# Fitting a minibinder to a Fido domain-containing protein

A surface that mixes nonpolar and charged side chains makes competing demands on a binder. Covering the oily groups is favorable, but stripping water from a charge is costly unless a partner replaces it. Such a site, on a Fido domain-containing protein from Caulobacterales, was the target for a 67-residue minibinder.

Target sequence: MSWRDSRRSLPSSASEPRWFTVDDLIATNLAVVAATQEPYALRDPQLLESASAVPANSWHYGGERDIVALAAVLLFAVARNHPFLQGNKRTGFAAAINFLALNGWAVTASFDAVHFAELIVDVLEGAAEPEAFAAALRPYVESVTAD

Starting binder: MTKKQRKFLKKLLKQLGIDEKLWDGKIDFLYEYFAIFPEYFSDDGDDDDVTVELTEKEIEILKKFLE

Structure prediction before any mutation:
């Protein structure tokens, strides 16, 4: 009973995750801005490269093993670095969701869009921590079966 | 996306003051990436009764996120 007392299972990765690349982020931003007829431009390629590396650095050097926390790290690295002309917050969020899927974790269909937008904006403005976003997302993250 | 969901999202975008020519792309983004919005419909099922009421703070937040 000890491991089953009120603690719930948390999504985690024992092996090194597959990381979102610079090209994955560019494709994500292209899709995001195309849907809204906003212009695409990569404002700063070095900031994009830096943002793409943050999750792997957090895993390797920061010891972060929680896959939802790593998704949050990716989101905020992209949104904070602002490497694209437009859609940086939307791209960060889409990348985080797709990073989870790439690594075998689906986000369920049940979301409160205003709540999550508020959390993202609050973190970017210094009113909340990235861990608050990860904690809010975690209940909606499920393992994808191969079957 | 259902007709009721689309009507809800259109009212939301109107409250946000977003240019109507950008609505379709913003609707698709909000639907695809947040998955599900809270539905706010009358019990009568009449589409004309769909109401979206956001506070000034919520409107500002959502505008910032959608930039």

All structures and binding effects described here came from computation, not experiment. A script chose the edits, and each variant was built on and compared with the reference, the best design so far. The starting binder, which the model could not place confidently on the target, was the first reference. Residues belong to the binder unless identified as the target's.

## G25Q + F37M + E67Q

The variant G25Q + F37M + E67Q was predicted to bind worse than the start. It added a side chain in helix 2, replaced a loop's aromatic ring with a flexible thioether, and neutralized the last residue's side chain. Neither design had a reliable pose, so contacts could not explain the difference.

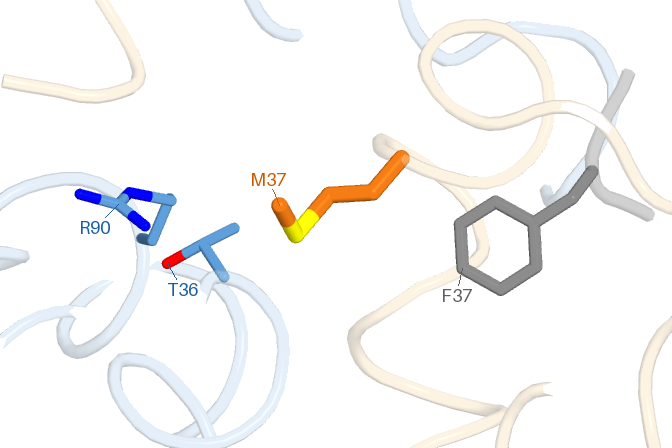
F37M near target Thr36 and Arg90, with the old binder laid onto the new pose; in close-ups the old side chain is gray, the new one orange and target residues blue. These views use one predicted model apiece and draw its polar contacts as dashes; the discussion ignores those that don't recur across predictions.

## Y33N + L54V + K64R + L66A

Y33N + L54V + K64R + L66A was less likely to bind, by the model. Tyr33 in helix 2, Leu54 in a loop and Leu66 in helix 3 all shrank, while position 64 stayed positive. Losing nonpolar surface may have hurt, but no trustworthy complex existed to support that idea. The start remained the reference.

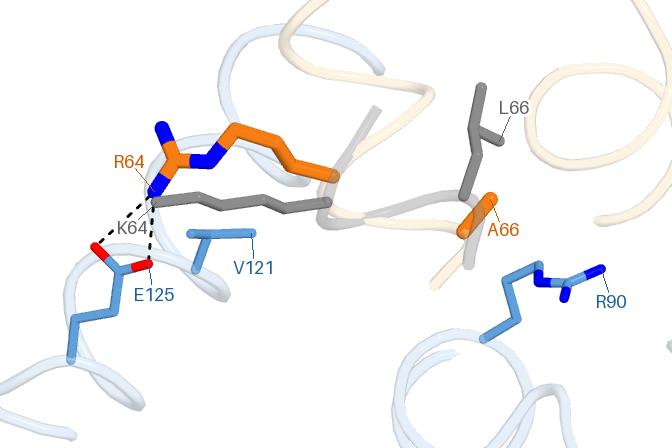
K64R and L66A, shown with target Arg90, Val121 and Glu125.

## F29P + I36A + F37Y

Together, F29P + I36A + F37Y were predicted to be deleterious and were discarded. Proline lacks a backbone amide hydrogen and may have disturbed helix 2, while the following loop lost bulk at position 36 and gained a hydroxyl at 37. Placement stayed uncertain, leaving no contacts to interpret.

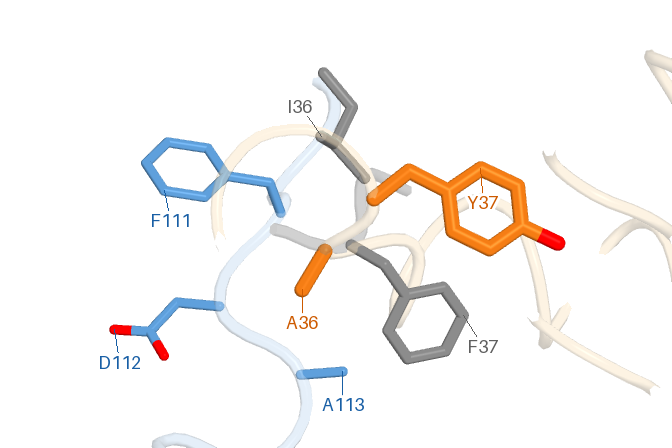
F37Y and I36A near target Phe111, Asp112 and Ala113, with the old binder laid onto the new pose.

## L22K + K26L + Y33F

With L22K + K26L + Y33F, the design was predicted to bind far better, and a confident pose emerged. All three edits lay in helix 2. Lys22 rested against target Thr36 and Glu38, forming a salt bridge with the latter. Leu26 met target Thr36 and Arg90, and Phe33 packed against target Phe93.

Each change had a plausible benefit: lysine complemented an acid, leucine removed a positive charge beside an arginine, and phenylalanine spared a nonpolar contact from accommodating a hydroxyl. None could be credited alone. This variant became the reference.

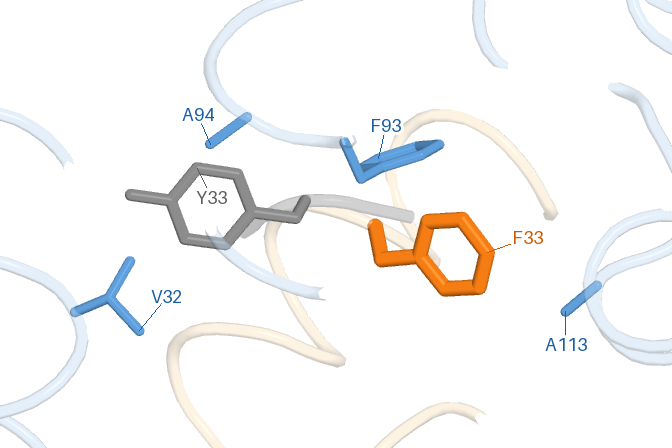
Y33F among target Val32, Phe93, Ala94 and Ala113.

## F29E + I36L + F37M

The model rated F29E + I36L + F37M far less likely to bind. In the loop, Ile36 had packed against target Val107, Ala109 and Phe111 and made backbone hydrogen bonds with target Ser110 and Phe111; Leu36 held no lasting contact. Phe37 had covered target Phe111, Asp112 and Ala113, whereas Met37 reached only the aspartate.

Glu29, like Phe29, lay against target Arg90, but gained no salt bridge. The loop's loosened grip was a likely contributor, and the edits were dropped.

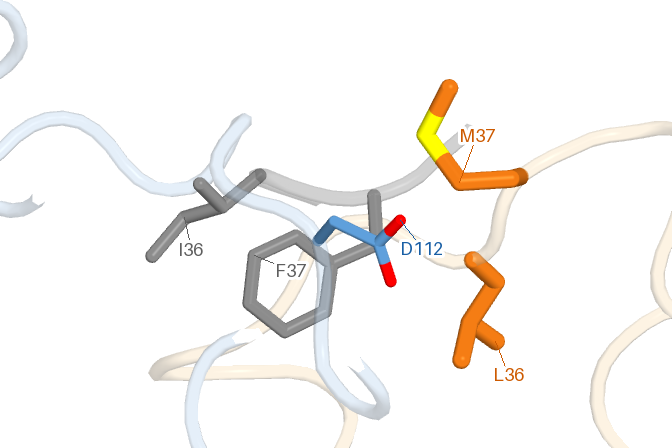
F37M and I36L near target Asp112, with the old binder laid onto the new pose.

## F33A + F34V + P38N

F33A + F34V + P38N was predicted to be strongly deleterious. In the reference, Phe33 met target Phe93, Phe34 met target Ala113, and the loop's Pro38 sat against target Ser110. The variant could not be placed reliably. Removing adjacent rings from helix 2 probably hollowed out the interface, though losing proline's rigidity may also have mattered.

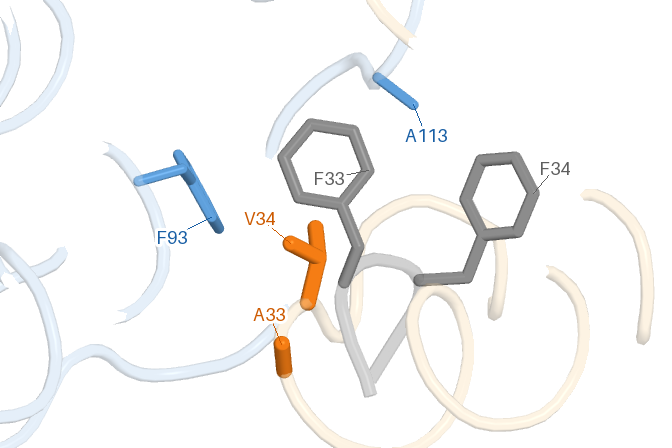
F33A and F34V near target Phe93 and Ala113, with the variant laid onto the earlier design's pose.

## P38N + K57A + L62I

Much worse binding was predicted for P38N + K57A + L62I. Asn38 lost proline's contact with target Ser110, and Ala57 in helix 3 gave up lysine's salt bridge to target Glu118. Ile62 only grazed target Val114 and Ala117, as leucine had. Elsewhere, Gly25 gained a backbone hydrogen bond with target Ala35 and Phe33 reached target Ala117, apparently without repaying the losses.

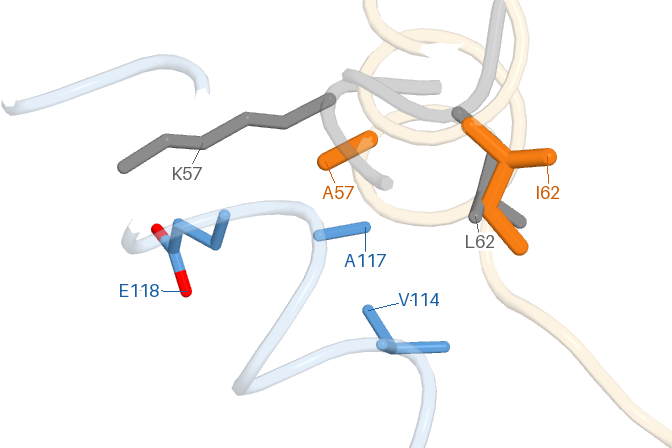
L62I and K57A beside target Val114, Ala117 and Glu118.

## E39M + L54A + E58R + L62H

By the model, E39M + L54A + E58R + L62H made binding far less likely. Glu58 in helix 3 had packed against target Val114, which Leu54 and Leu62 merely brushed, while Glu39 skimmed the target loop from Ser110 to Asp112. No dependable pose survived. Those mostly light contacts did not readily explain so large a loss; the leucines may also have supported the binder's own fold.

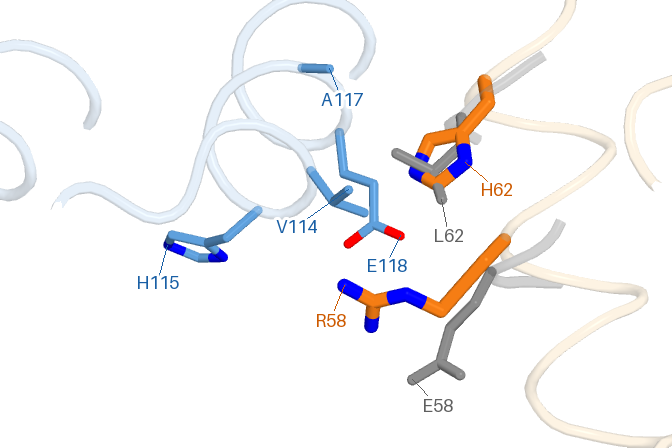
L62H and E58R with target Val114, His115, Ala117 and Glu118.

## E39K + K64N + F65K + E67A

The combination E39K + K64N + F65K + E67A was predicted to bind much worse, and its position became uncertain. In helix 3, Phe65 had nestled against target Phe93, Ala117 and Ile120, a nonpolar patch that would presumably disfavor lysine's charge. Lys64 had contacted target Val121 and paired with target Glu125, a salt bridge that asparagine could not make. Glu39 and Glu67 had made only glancing contacts. The reference stood.

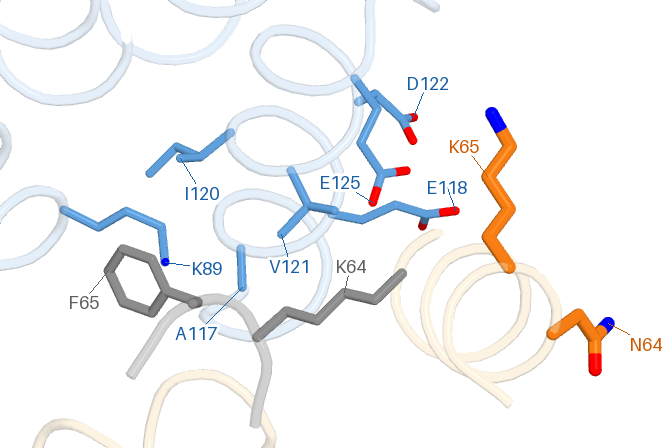
F65K and K64N near target Ala117, Ile120, Val121 and Glu125, with the variant laid onto the earlier design's pose.

## A35G + E39Q + E53N

The loop edits A35G + E39Q + E53N were predicted to be beneficial. Ala35 had shared a backbone hydrogen bond with target Ala109, which Gly35 only brushed. Gln39 lightly touched target Asp112, and position 53 had no persistent contact before or after.

These contacts did not explain the gain. Removing a negative charge near target Asp112 may have eased repulsion, or glycine may have relaxed the loop. All three edits passed into the new reference.

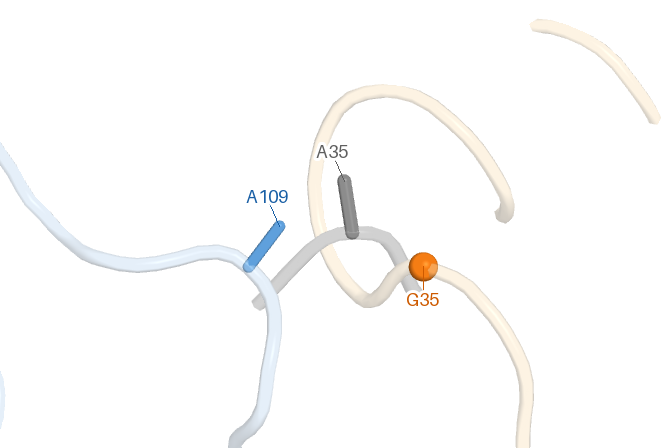
A35G beside target Ala109.

## K21R + E32Y + E58K + L62K

K21R + E32Y + E58K + L62K left the design far less likely to bind, by the model, and without a credible pose. Lys21 in helix 2 had packed against target Gln37 and made a backbone hydrogen bond to it, while Glu32 had no stable partner. In helix 3, Glu58 had met target Val114, and Leu62 had grazed target Ala113 and Ala117. New lysines near those nonpolar residues may have been costly.

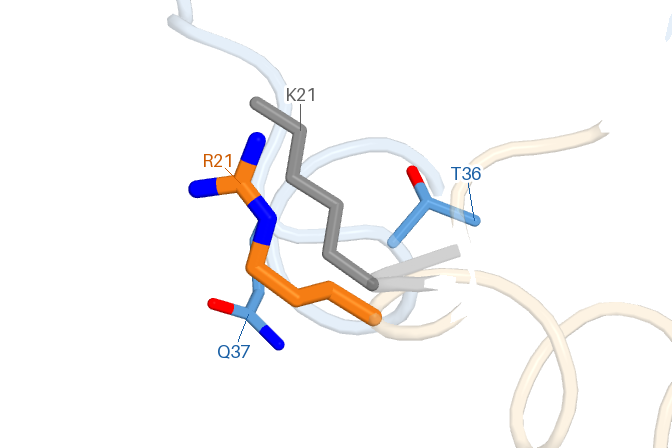
K21R near target Thr36 and Gln37, with the variant laid onto the earlier design's pose.

## G25V + I61H + K64Y + F65W

A strongly deleterious effect was predicted for G25V + I61H + K64Y + F65W. Gly25 had skimmed target Ala35 and Thr36. Along helix 3, Ile61 had lain against target Ala117 and Glu118, Lys64 had paired with target Glu125, and Phe65 had occupied the patch around target Ile120. The variant lacked a reliable pose, perhaps because valine or tryptophan crowded the interface or histidine was too polar, but no single edit could be blamed.

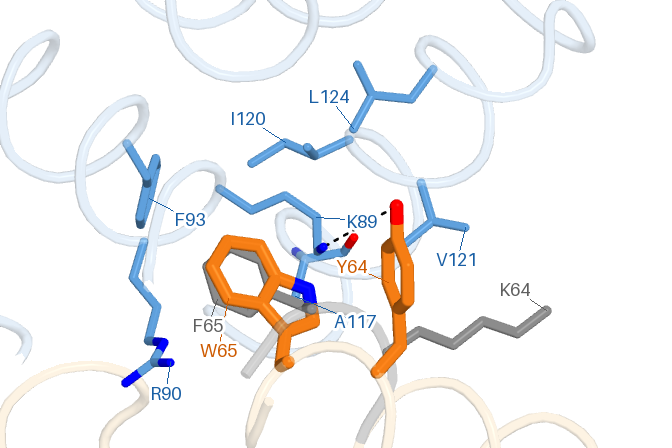
F65W and K64Y with target Lys89, Phe93, Ile120 and Val121.

## K22Q + E58W + L66Y + E67Y

The variant K22Q + E58W + L66Y + E67Y was predicted to bind far worse and could not be positioned with confidence. Glutamine lacked the charge behind Lys22's salt bridge to target Glu38. Large rings also replaced Glu58, beside target Val114, and Leu66 and Glu67, which had made backbone hydrogen bonds to target Arg90. Lost charge pairing, added bulk or both could have been responsible.

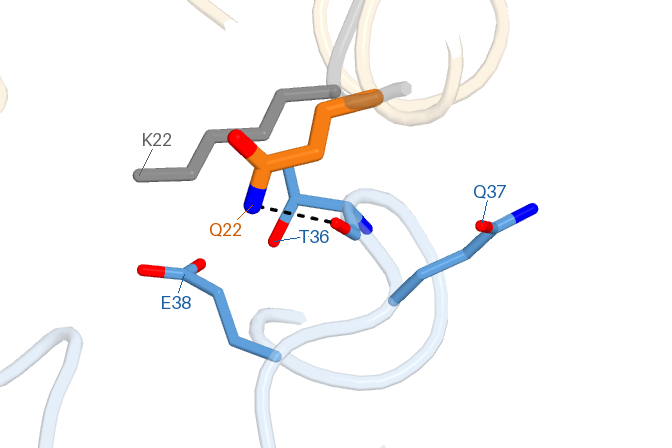
K22Q beside target Thr36, Gln37 and Glu38.

## Q5E + S42N + D44E

Q5E + S42N + D44E was predicted to be neutral, so the reference was retained. Position 5 in helix 1 and loop positions 42 and 44 made no sustained target contact in either design. That was consistent with polar exchanges being tolerated outside the interface.

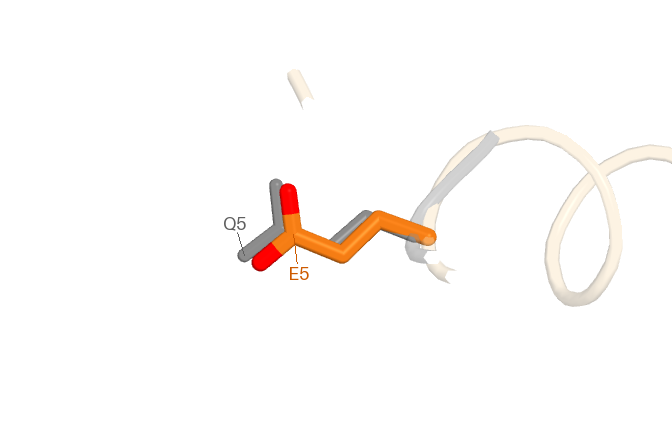
Q5E, with no target residue close enough to be drawn.

## F37T + E58M + F65D

With F37T + E58M + F65D, binding became much less likely, by the model. Phe37 had rested on target Ala113, Glu58 on target Val114, and Phe65 on target Phe93, Ala117 and Ile120. No convincing pose remained. Variants with either charge at position 65 had now fared badly, suggesting a need for nonpolar packing there, although both carried other edits.

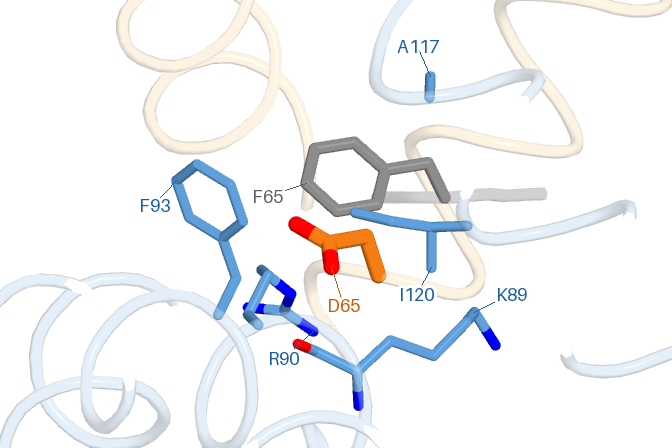
F65D near target Phe93, Ala117 and Ile120, with the variant laid onto the earlier design's pose.

## Q5E + L9F + Q15K + K64Y

Better binding was predicted for Q5E + L9F + Q15K + K64Y, which became the reference. The edited helix 1 positions had no lasting target contacts before or after. Tyr64 surrendered the salt bridge to target Glu125 but kept the backbone hydrogen bond to target Lys89 and the contact with target Val121, and it now also packed against that lysine. Meanwhile, Glu58 came close to the like-charged target Glu118.

An aromatic ring along lysine's hydrocarbon stem may have outweighed those electrostatic costs, though helix 1 could have helped indirectly. K64Y had also appeared in a rejected variant, showing why a group's outcome cannot be assigned to each member.

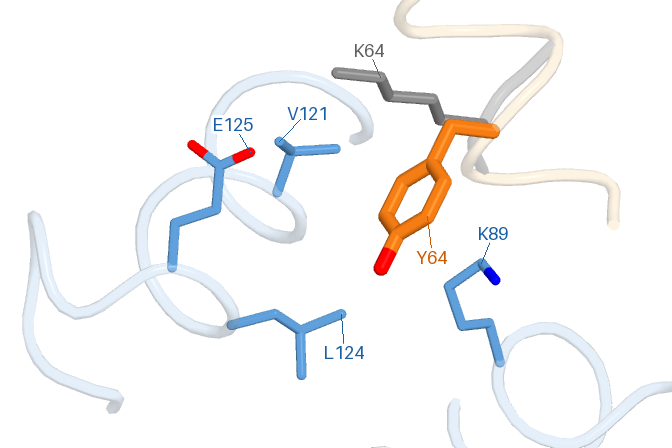
K64Y among target Lys89, Val121, Leu124 and Glu125.

## F9L + L26F + F33Y + Y64K

F9L + L26F + F33Y + Y64K was predicted to be deleterious and was not kept. Position 9 stayed out of the interface, Phe26 retained leucine's contacts with target Thr36 and Arg90, and Tyr33, like phenylalanine, met target Phe93, Ala94 and Ile97. Lys64 regained its salt bridge to target Glu125 but stopped packing against target Lys89.

Elsewhere, Phe65 and Leu66 gained packing against target Lys89 and Arg90, respectively. However, Lys21 no longer packed against target Gln37, and Lys22 lost both its packing and its salt bridge with target Glu38. The larger residues at 26 and 33 may have shifted helix 2.

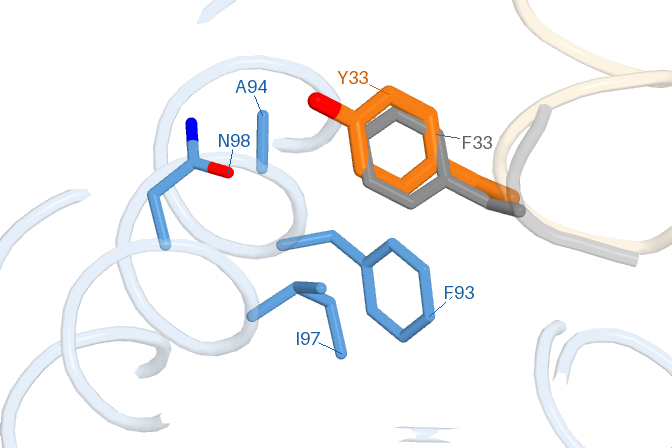
F33Y among target Phe93, Ala94, Ile97 and Asn98.

## The best design and what the target wants

The best design combined L22K + K26L + Y33F, A35G + E39Q + E53N and Q5E + L9F + Q15K + K64Y. It was predicted to bind far better than the start, with a confidently modelled interface.

Final binder: MTKKERKFFKKLLKKLGIDEKKWDGLIDFLYEFFGIFPQYFSDDGDDDDVTVNLTEKEIEILKYFLE

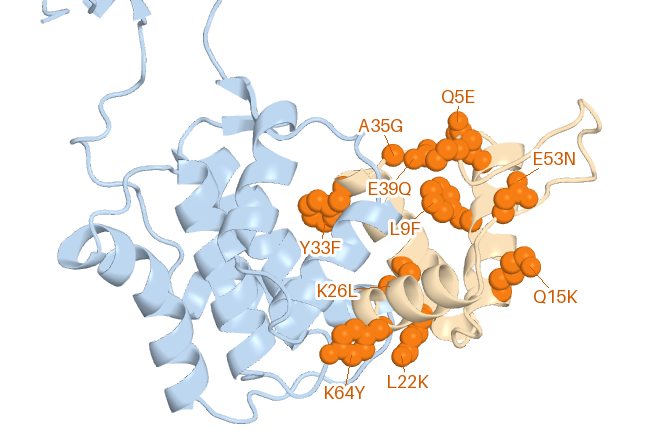
The whole final complex, with the target pale blue, the binder pale orange and side chains that differ from the start as orange spheres.

The predictions favored a nonpolar center, with Phe33, Phe34 and Phe65 gathered around target Phe93. Beside it, Leu26 and Phe29 lay against target Arg90, Phe37 against target Ala113, Ile61 against target Ala117, and Tyr64 against target Lys89 and Val121. Even the target's positive residues thus offered packing surfaces for aliphatic or aromatic side chains.

Around that center, the predictions favored polar partners: Lys21 for target Gln37, positive Lys22 for target Glu38, and neutral, hydrogen-bonding Gln39 and Tyr40 for target Asp112. In the final complex, backbone hydrogen bonds also joined Gly35 to target Ala109, and Leu66 and Glu67 to target Arg90.

The model disfavored variants that shrank the central rings, put a charge at 65, replaced Ile36, Phe37 or Pro38, or neutralized Lys22. Enlarging positions 26, 33 or 65 also accompanied losses, as did every replacement of Glu58, despite its eventual proximity to target Glu118. Because edits always came in groups, these preferences remained inferences, but together they pointed to snug nonpolar packing bordered by well-matched polar contacts.